The surface that this nanobody covered on its target, a YkgJ family cysteine cluster protein from an unclassified Prochlorococcus, was mostly helical, with aromatic side chains lying among charged and polar ones. All structures and binding effects described here were computed, not measured.

Target sequence: MIRTSMLHWKCINNCGACCRLSPEERLEALRFLDQEQTKKYFSLVDKNGWCVNYNVDSCNCNIYDERPDFCRVSNISNIFNIEQNQVELFAINCCRDQINHIYGKDSAVLKRFETEIRKK

Starting nanobody: QVQLQESGGGLVQPGGSLRLSCAASGSVETILEMGWYRQPPGKQREWVATIEIGGTINYADSVKGRFAISRDNAKNTVYLQMNDLKPEDTAVYYCNAIKLFGGSWGQGTQVTVSS

Computed backbone of the complex, before any changes:
Amino acid sequence: MIRTSMLHWKCINNCGACCRLSPEERLEALRFLDQEQTKKYFSLVDKNGWCVNYNVDSCNCNIYDERPDFCRVSNISNIFNIEQNQVELFAINCCRDQINHIYGKDSAVLKRFETEIRKK
Amino acid sequence: QVQLQESGGGLVQPGGSLRLSCAASGSVETILEMGWYRQPPGKQREWVATIEIGGTINYADSVKGRFAISRDNAKNTVYLQMNDLKPEDTAVYYCNAIKLFGGSWGQGTQVTVSS
Repeated sequence: MIRTSMLHWKCINNCGACCRLSPEERLEALRFLDQEQTKKYFSLVDKNGWCVNYNVDSCNCNIYDERPDFCRVSNISNIFNIEQNQVELFAINCCRDQINHIYGKDSAVLKRFETEIRKK
Repeated sequence: QVQLQESGGGLVQPGGSLRLSCAASGSVETILEMGWYRQPPGKQREWVATIEIGGTINYADSVKGRFAISRDNAKNTVYLQMNDLKPEDTAVYYCNAIKLFGGSWGQGTQVTVSS
């Protein structure tokens, strides 16, 4: 399939929205994780609902290249049983929602994300 | 955010049927699962049925064979067909949508099964 000028998911620097792990906002979605993934998830949550690996100064994950599978877009289809041809758009929309929630509709982070996913 | 609007509740005699609807609007593209929960008078909210984004359907044992959940993707609407209703099915029925980041509940619709 040839993509012309449509959207491509990319994780942007200095975002960190996905590091907002707040279990109270995700308890039902956590049911899609197996026992080991669930234990790992809760081991990463600090008392304020952020991942312990979140760097507040850089707004990045300190362990990005070694993230758990539930933090990787490449694993969404397996965890949530989503068809592979829908994974990229699903991930884009999830990032939009979370960035919007954390930083707001008019945020520089959201504008950067929208710009980066439109390149190519 | 996802907004959920329930409809179809009411008063019905035992053995009767009702069809609940839950229309989702807003950021519906990130919904992983939709489902129905109910809260009987004086009791905790309990799970009834769910339908996942991939099509998997699950029911609570107490409603298997009597209730059927279905989805119309074009309308972003989930239905609960309730047949052979019993007095113990009396409850406020809530629609729920689960997203990867967050979720939503409907306002609830009253179902009363009275002999």

Residues are numbered sequentially along each chain, not by an antibody scheme. Every mutation was made in the binder, and each mutant was built from and compared with the working design, the best one up to that point.

## Mutant 1: E52R

According to the structural model, E52R increased binding. The CDR2 glutamate had only grazed the target's F32, whereas arginine rested against it. Arginine's long chain and flat, cationic tip suit an aromatic ring, which may explain the gain even though binder L100 lost contact with the target's F80. This mutant became the working design.

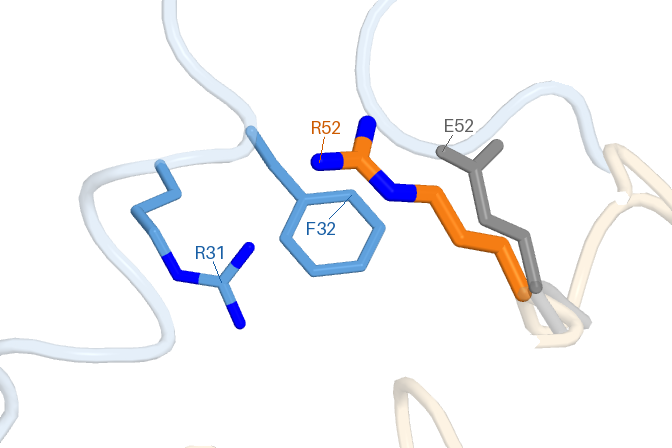
E52R near the target's R31 and F32, with the old side chain in gray, the new one in orange and target residues in blue. Dashes in these pictures mark polar contacts in a single prediction; the text counts only contacts that most of the models share.

## Mutant 2: L32K

Modelled with the target, the L32K mutant was seemingly a far weaker binder. The CDR1 leucine had nestled against the target's F32, F80 and F90, and with lysine the binder could not be placed reliably. Burying a charge in this nonpolar patch was probably costly. Leucine stayed.

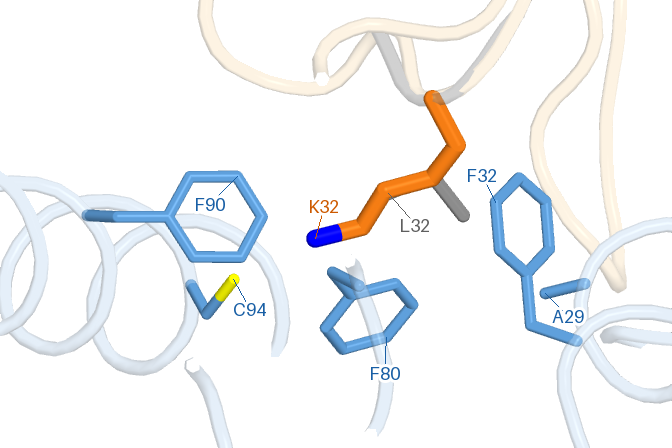
L32K laid onto the earlier design's pose, with the target's A29, F32, F80, F90 and C94.

## Mutant 3: E29N and G54L

Predicted binding strength with E29N and G54L was far lower than for the working design. Binder E29 had leaned on the target's N93, and G54 had brushed its F80 and N81. The mutant's pose was too uncertain to show which mutation did the harm, and both were discarded.

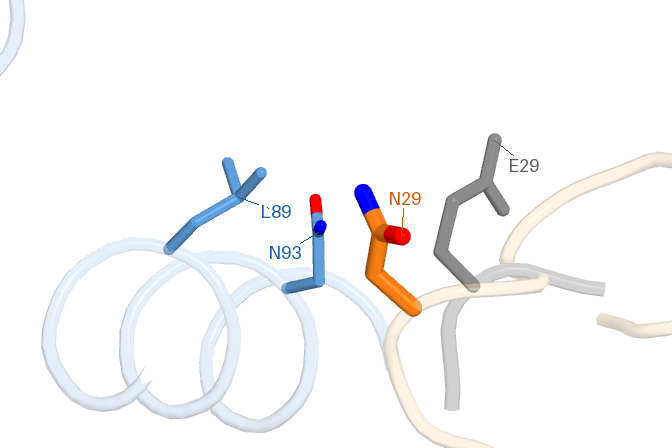
E29N beside the target's L89 and N93.

## Mutant 4: L32A

With L32A, computed binding came out about equal. Alanine still touched the target's F32 and F80 but fell short of F90. Binder R52 gained a hydrogen bond to the backbone of target I79, while binder T30 lost its bond to target D97. A smaller nonpolar residue thus seemed tolerable, but without an advantage it was not adopted.

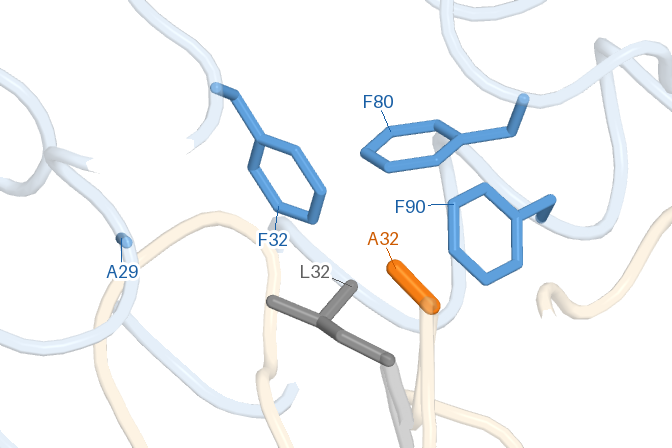
L32A among the target's A29, F32, F80 and F90.

## Mutant 5: T30A and G54Y

A binder carrying T30A and G54Y was expected to lose affinity. Threonine had touched the target's N93, C94 and D97 and hydrogen-bonded to D97; alanine, lacking a hydroxyl, merely lay against D97. Tyrosine reached the target's I82 and Q86, hydrogen-bonding to the latter, and binder L32 and L100 picked up target I82 and F80, respectively. Either mutation could have outweighed these additions, and neither was kept.

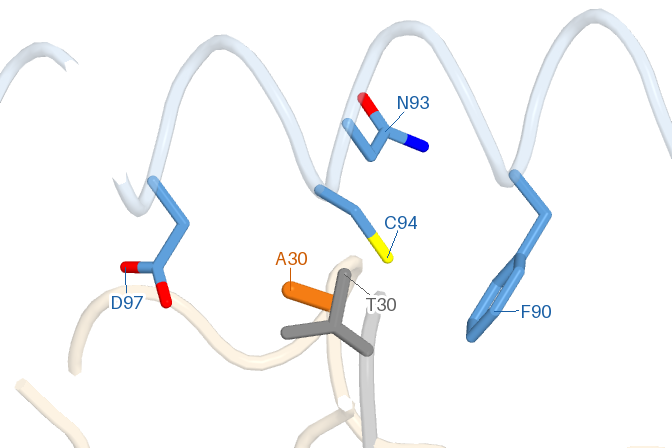
T30A facing the target's F90, N93, C94 and D97.

## Mutant 6: I98K and L100Y

In the model, I98K with L100Y left binding essentially unaffected. In CDR3, lysine lay against the target's E28 as isoleucine had. Tyrosine replaced a loosely engaged leucine, hydrogen-bonding to target R26 and contacting A29, F80, F90 and C94. Binder L32 and E33 also met target E28, and repulsion between the glutamates may have offset any gain. The working design was unchanged.

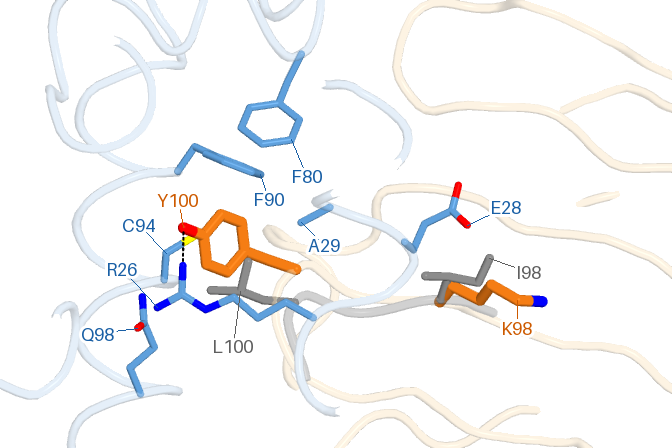
L100Y and I98K with the target's R26, E28, A29, F80, F90, C94 and Q98.

## Mutant 7: L32M and F101S

The modelled L32M and F101S mutant appeared to be a weaker binder. Methionine put a more flexible chain where leucine had met the target's aromatic patch, and serine removed the ring that had lain against target R26 and Q98. No dependable pose emerged to separate their effects, and the pair was dropped.

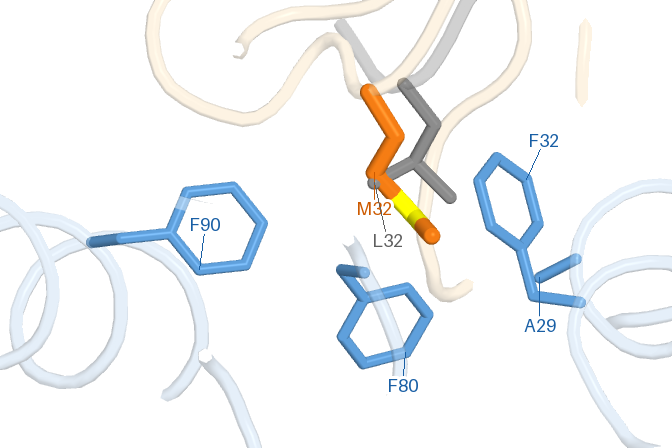
L32M with the target's A29, F32, F80 and F90.

## Mutant 8: R52F

Predicted binding for R52F was far below that of the working design. Arginine had rested on the target's F32, but phenylalanine gave no trustworthy pose. Although aromatic rings often pair well, this site may have needed arginine's reach and polar tip. Arginine remained.

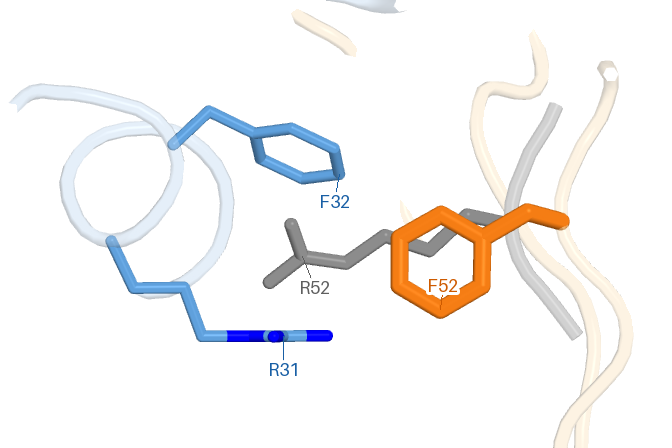
R52F near the target's R31 and F32.

## Mutant 9: L32M and F101K

With L32M and F101K, computed binding came out far weaker, and the pose was again unresolved. Lysine would have put a positive charge where the ring had met the target's R26, a plausible source of repulsion, but methionine's share of the loss was unknown. Neither was carried forward.

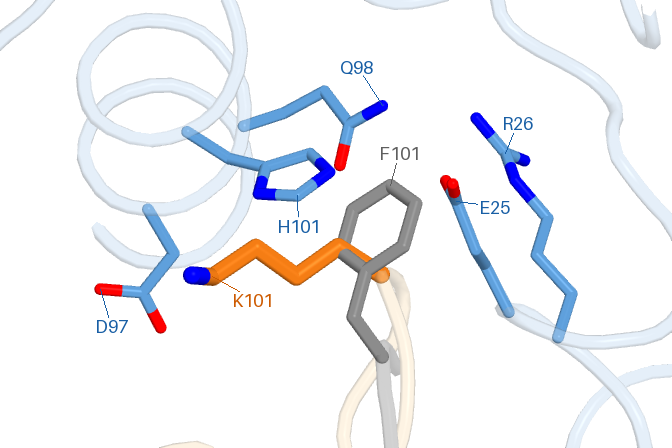
F101K with the target's E25, R26, D97, Q98 and H101.

## Mutant 10: G103S

Should the binder carry G103S, the prediction was that its affinity would rise. The CDR3 glycine had made no lasting contact, and serine only skimmed the target's E28. So light a touch hardly explained the gain, though replacing glycine may have steadied the loop. G103S joined the working design.

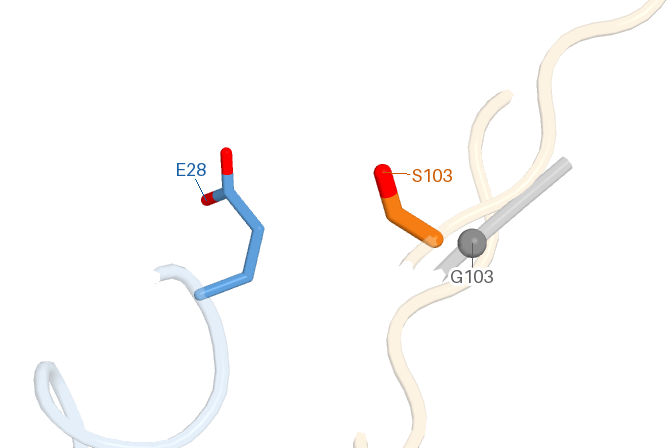
G103S beside the target's E28.

## Mutant 11: M34R and I98V

According to the model, M34R with I98V increased binding. Neither methionine nor arginine at position 34 held a contact with the target, and the smaller valine kept isoleucine's contact with target E28. Binder R52 gained a hydrogen bond to the backbone of target R31, suggesting an indirect benefit that could not be assigned to either mutation. Both were kept.

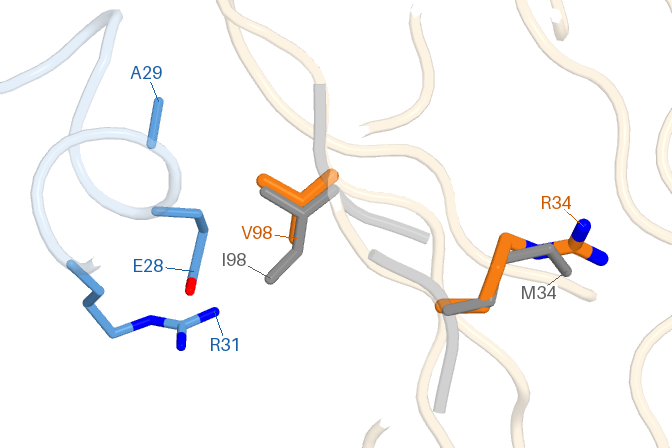
I98V and M34R with the target's E28, A29 and R31.

## Mutant 12: S27T and G54Q

The S27T and G54Q mutant was modelled as a far weaker binder. Threonine, like serine, only grazed the target's D97. In the working design, the backbone of binder G54 hydrogen-bonded to target N81; glutamine touched N81 without that bond. CDR3 gained contacts with the target's A29, F80 and C94, but binder T30 lost D97 and L32 lost A29. The lost hydrogen bonds may have mattered more than the added packing. Both mutations were set aside.

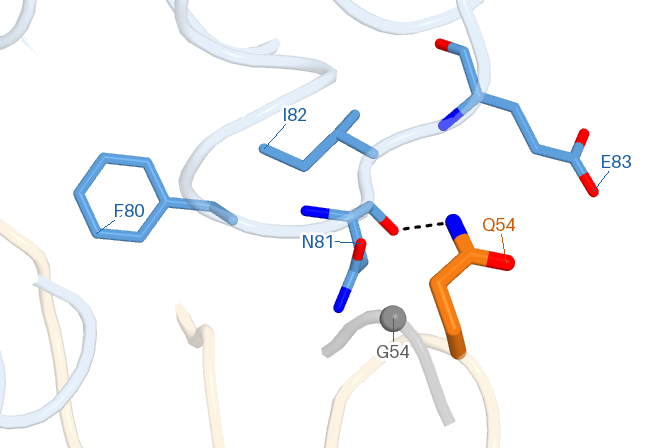
G54Q with the target's F80, N81, I82 and E83.

## Mutant 13: G54S

Binding strength for G54S was predicted to be lower. Serine also lay against the target's N81 without the backbone hydrogen bond. This isolated mutation suggested that even a small side chain disturbed the close approach or backbone shape that glycine allowed. Glycine stayed.

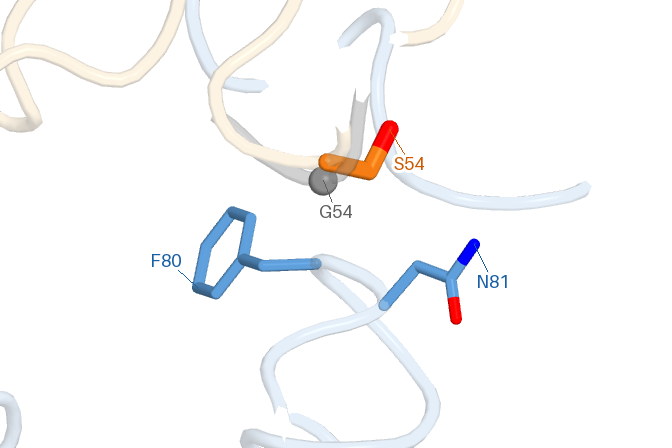
G54S next to the target's F80 and N81.

## Mutant 14: R52K

With R52K, modelled binding came out weaker. Lysine kept the contact with the target's F32 but lost the hydrogen bond to the backbone of target R31. Arginine had been favored despite lying near R31's own positive charge, so its shape and hydrogen bonding probably counted for more than charge alone. It was retained.

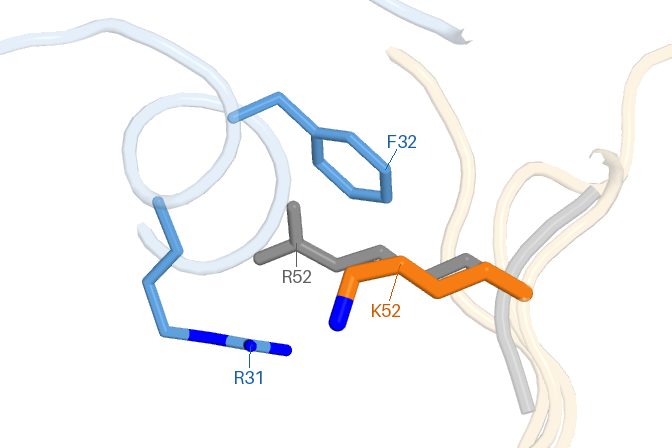
R52K beside the target's R31 and F32.

## Mutant 15: L32E

With the binder carrying L32E, affinity was expected to fall steeply. Leucine had been sitting among the target's A29, F32, F80 and F90, and glutamate left the pose undetermined. Taken with lysine and alanine, this suggested that the patch tolerated lost bulk but not a charge of either sign. L32E was discarded.

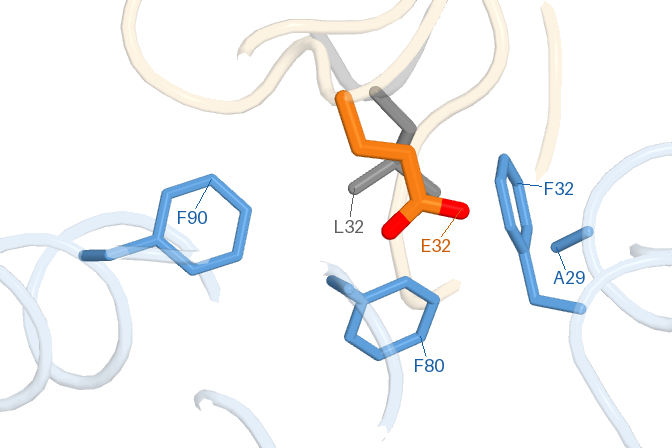
L32E among the target's A29, F32, F80 and F90.

## Mutant 16: F101S

In the structural model, F101S alone decreased binding. The ring had by now spread across the target's R20, E25, R26, Q98 and H101, of which serine kept only H101. Binder L100 and S103 formed hydrogen bonds to target R26 and E28, respectively, and other contacts shifted, but this apparently did not replace the ring's broad surface. Phenylalanine stayed.

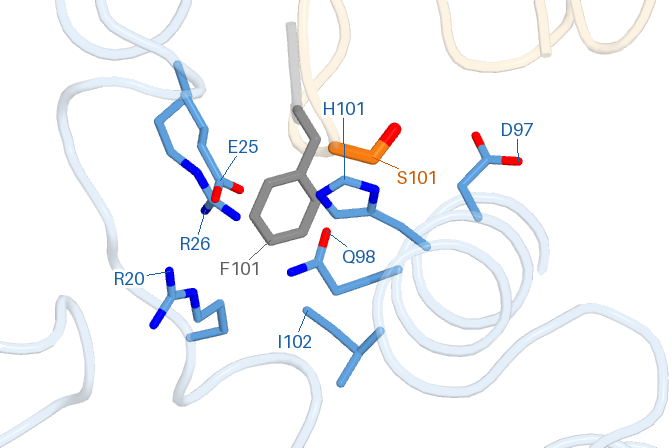
F101S with the target's R20, E25, R26, D97, Q98, H101 and I102.

## Mutant 17: T30N and G54N

Modelled in complex, the T30N and G54N mutant seemed a weaker binder. N30 preserved the hydrogen bond to the target's D97, whereas N54 lost the backbone bond to target N81. Binder E29, L32 and R52 also let go of target N93, A29 and the R31 backbone, respectively. The result fitted a preference for glycine at 54, but left the effect of T30N unknown. Neither was adopted.

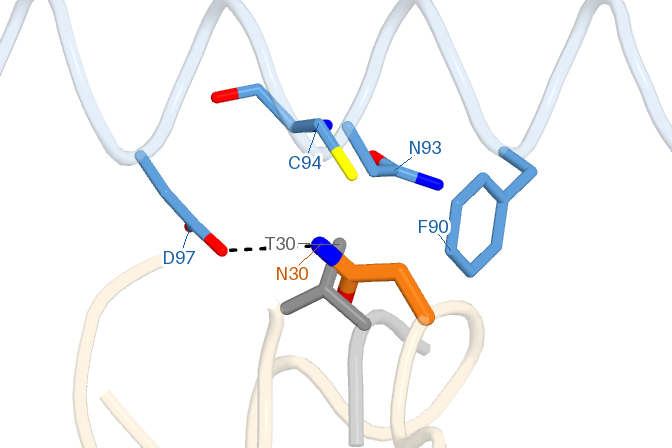
T30N facing the target's F90, N93, C94 and D97.

## Mutant 18: E29S

Predicted binding for E29S was level with the working design. Serine hydrogen-bonded to the target's N93, against which glutamate had simply rested, so neither length nor negative charge seemed essential here. The mutation was not carried forward.

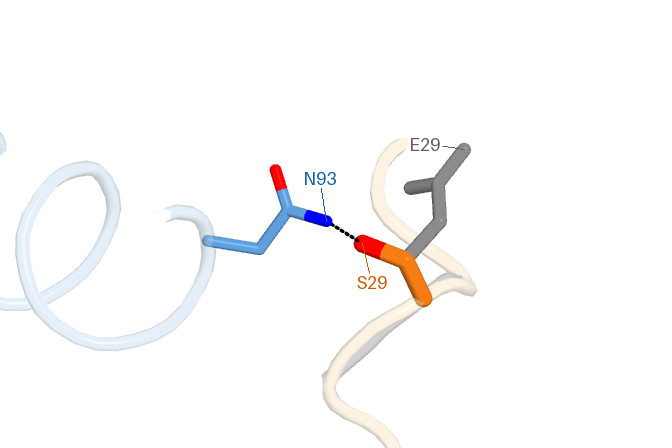
E29S beside the target's N93.

## What the predictions favored

The best design overall was mutant 11, carrying E52R, G103S, M34R and I98V. It was predicted to bind far better than the starting nanobody, with a confidently modelled interface.

Final nanobody: QVQLQESGGGLVQPGGSLRLSCAASGSVETILERGWYRQPPGKQREWVATIRIGGTINYADSVKGRFAISRDNAKNTVYLQMNDLKPEDTAVYYCNAVKLFGSSWGQGTQVTVSS

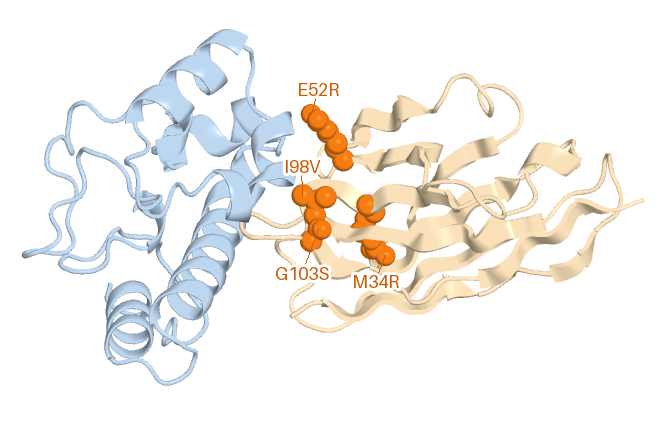
The whole final complex, with the target in pale blue, the binder in pale orange and side chains that differ from the start as orange spheres.

The predictions favored a nonpolar residue at binder position 32 against the target's F32, F80 and F90, and a large ring at 101 over the patch around target R26 and Q98. In CDR2 they favored arginine at 52, reaching target F32 and the R31 backbone, and glycine at 54, leaving the backbone free to bond to target N81. Serine at 103 helped for unclear reasons, as did R34 and V98 as a pair.

Polar links completed the modelled interface: binder T30 and K99 engaged target D97, E33 formed a salt bridge with target R31, and G102 bonded backbone to backbone with target E25. None was tested in isolation. Position 29 accepted serine, and 98 and 100 accepted lysine and tyrosine together. The predictions argued against a charge at 32, lysine or phenylalanine in place of R52, a side chain at 54, and loss of the ring at 101.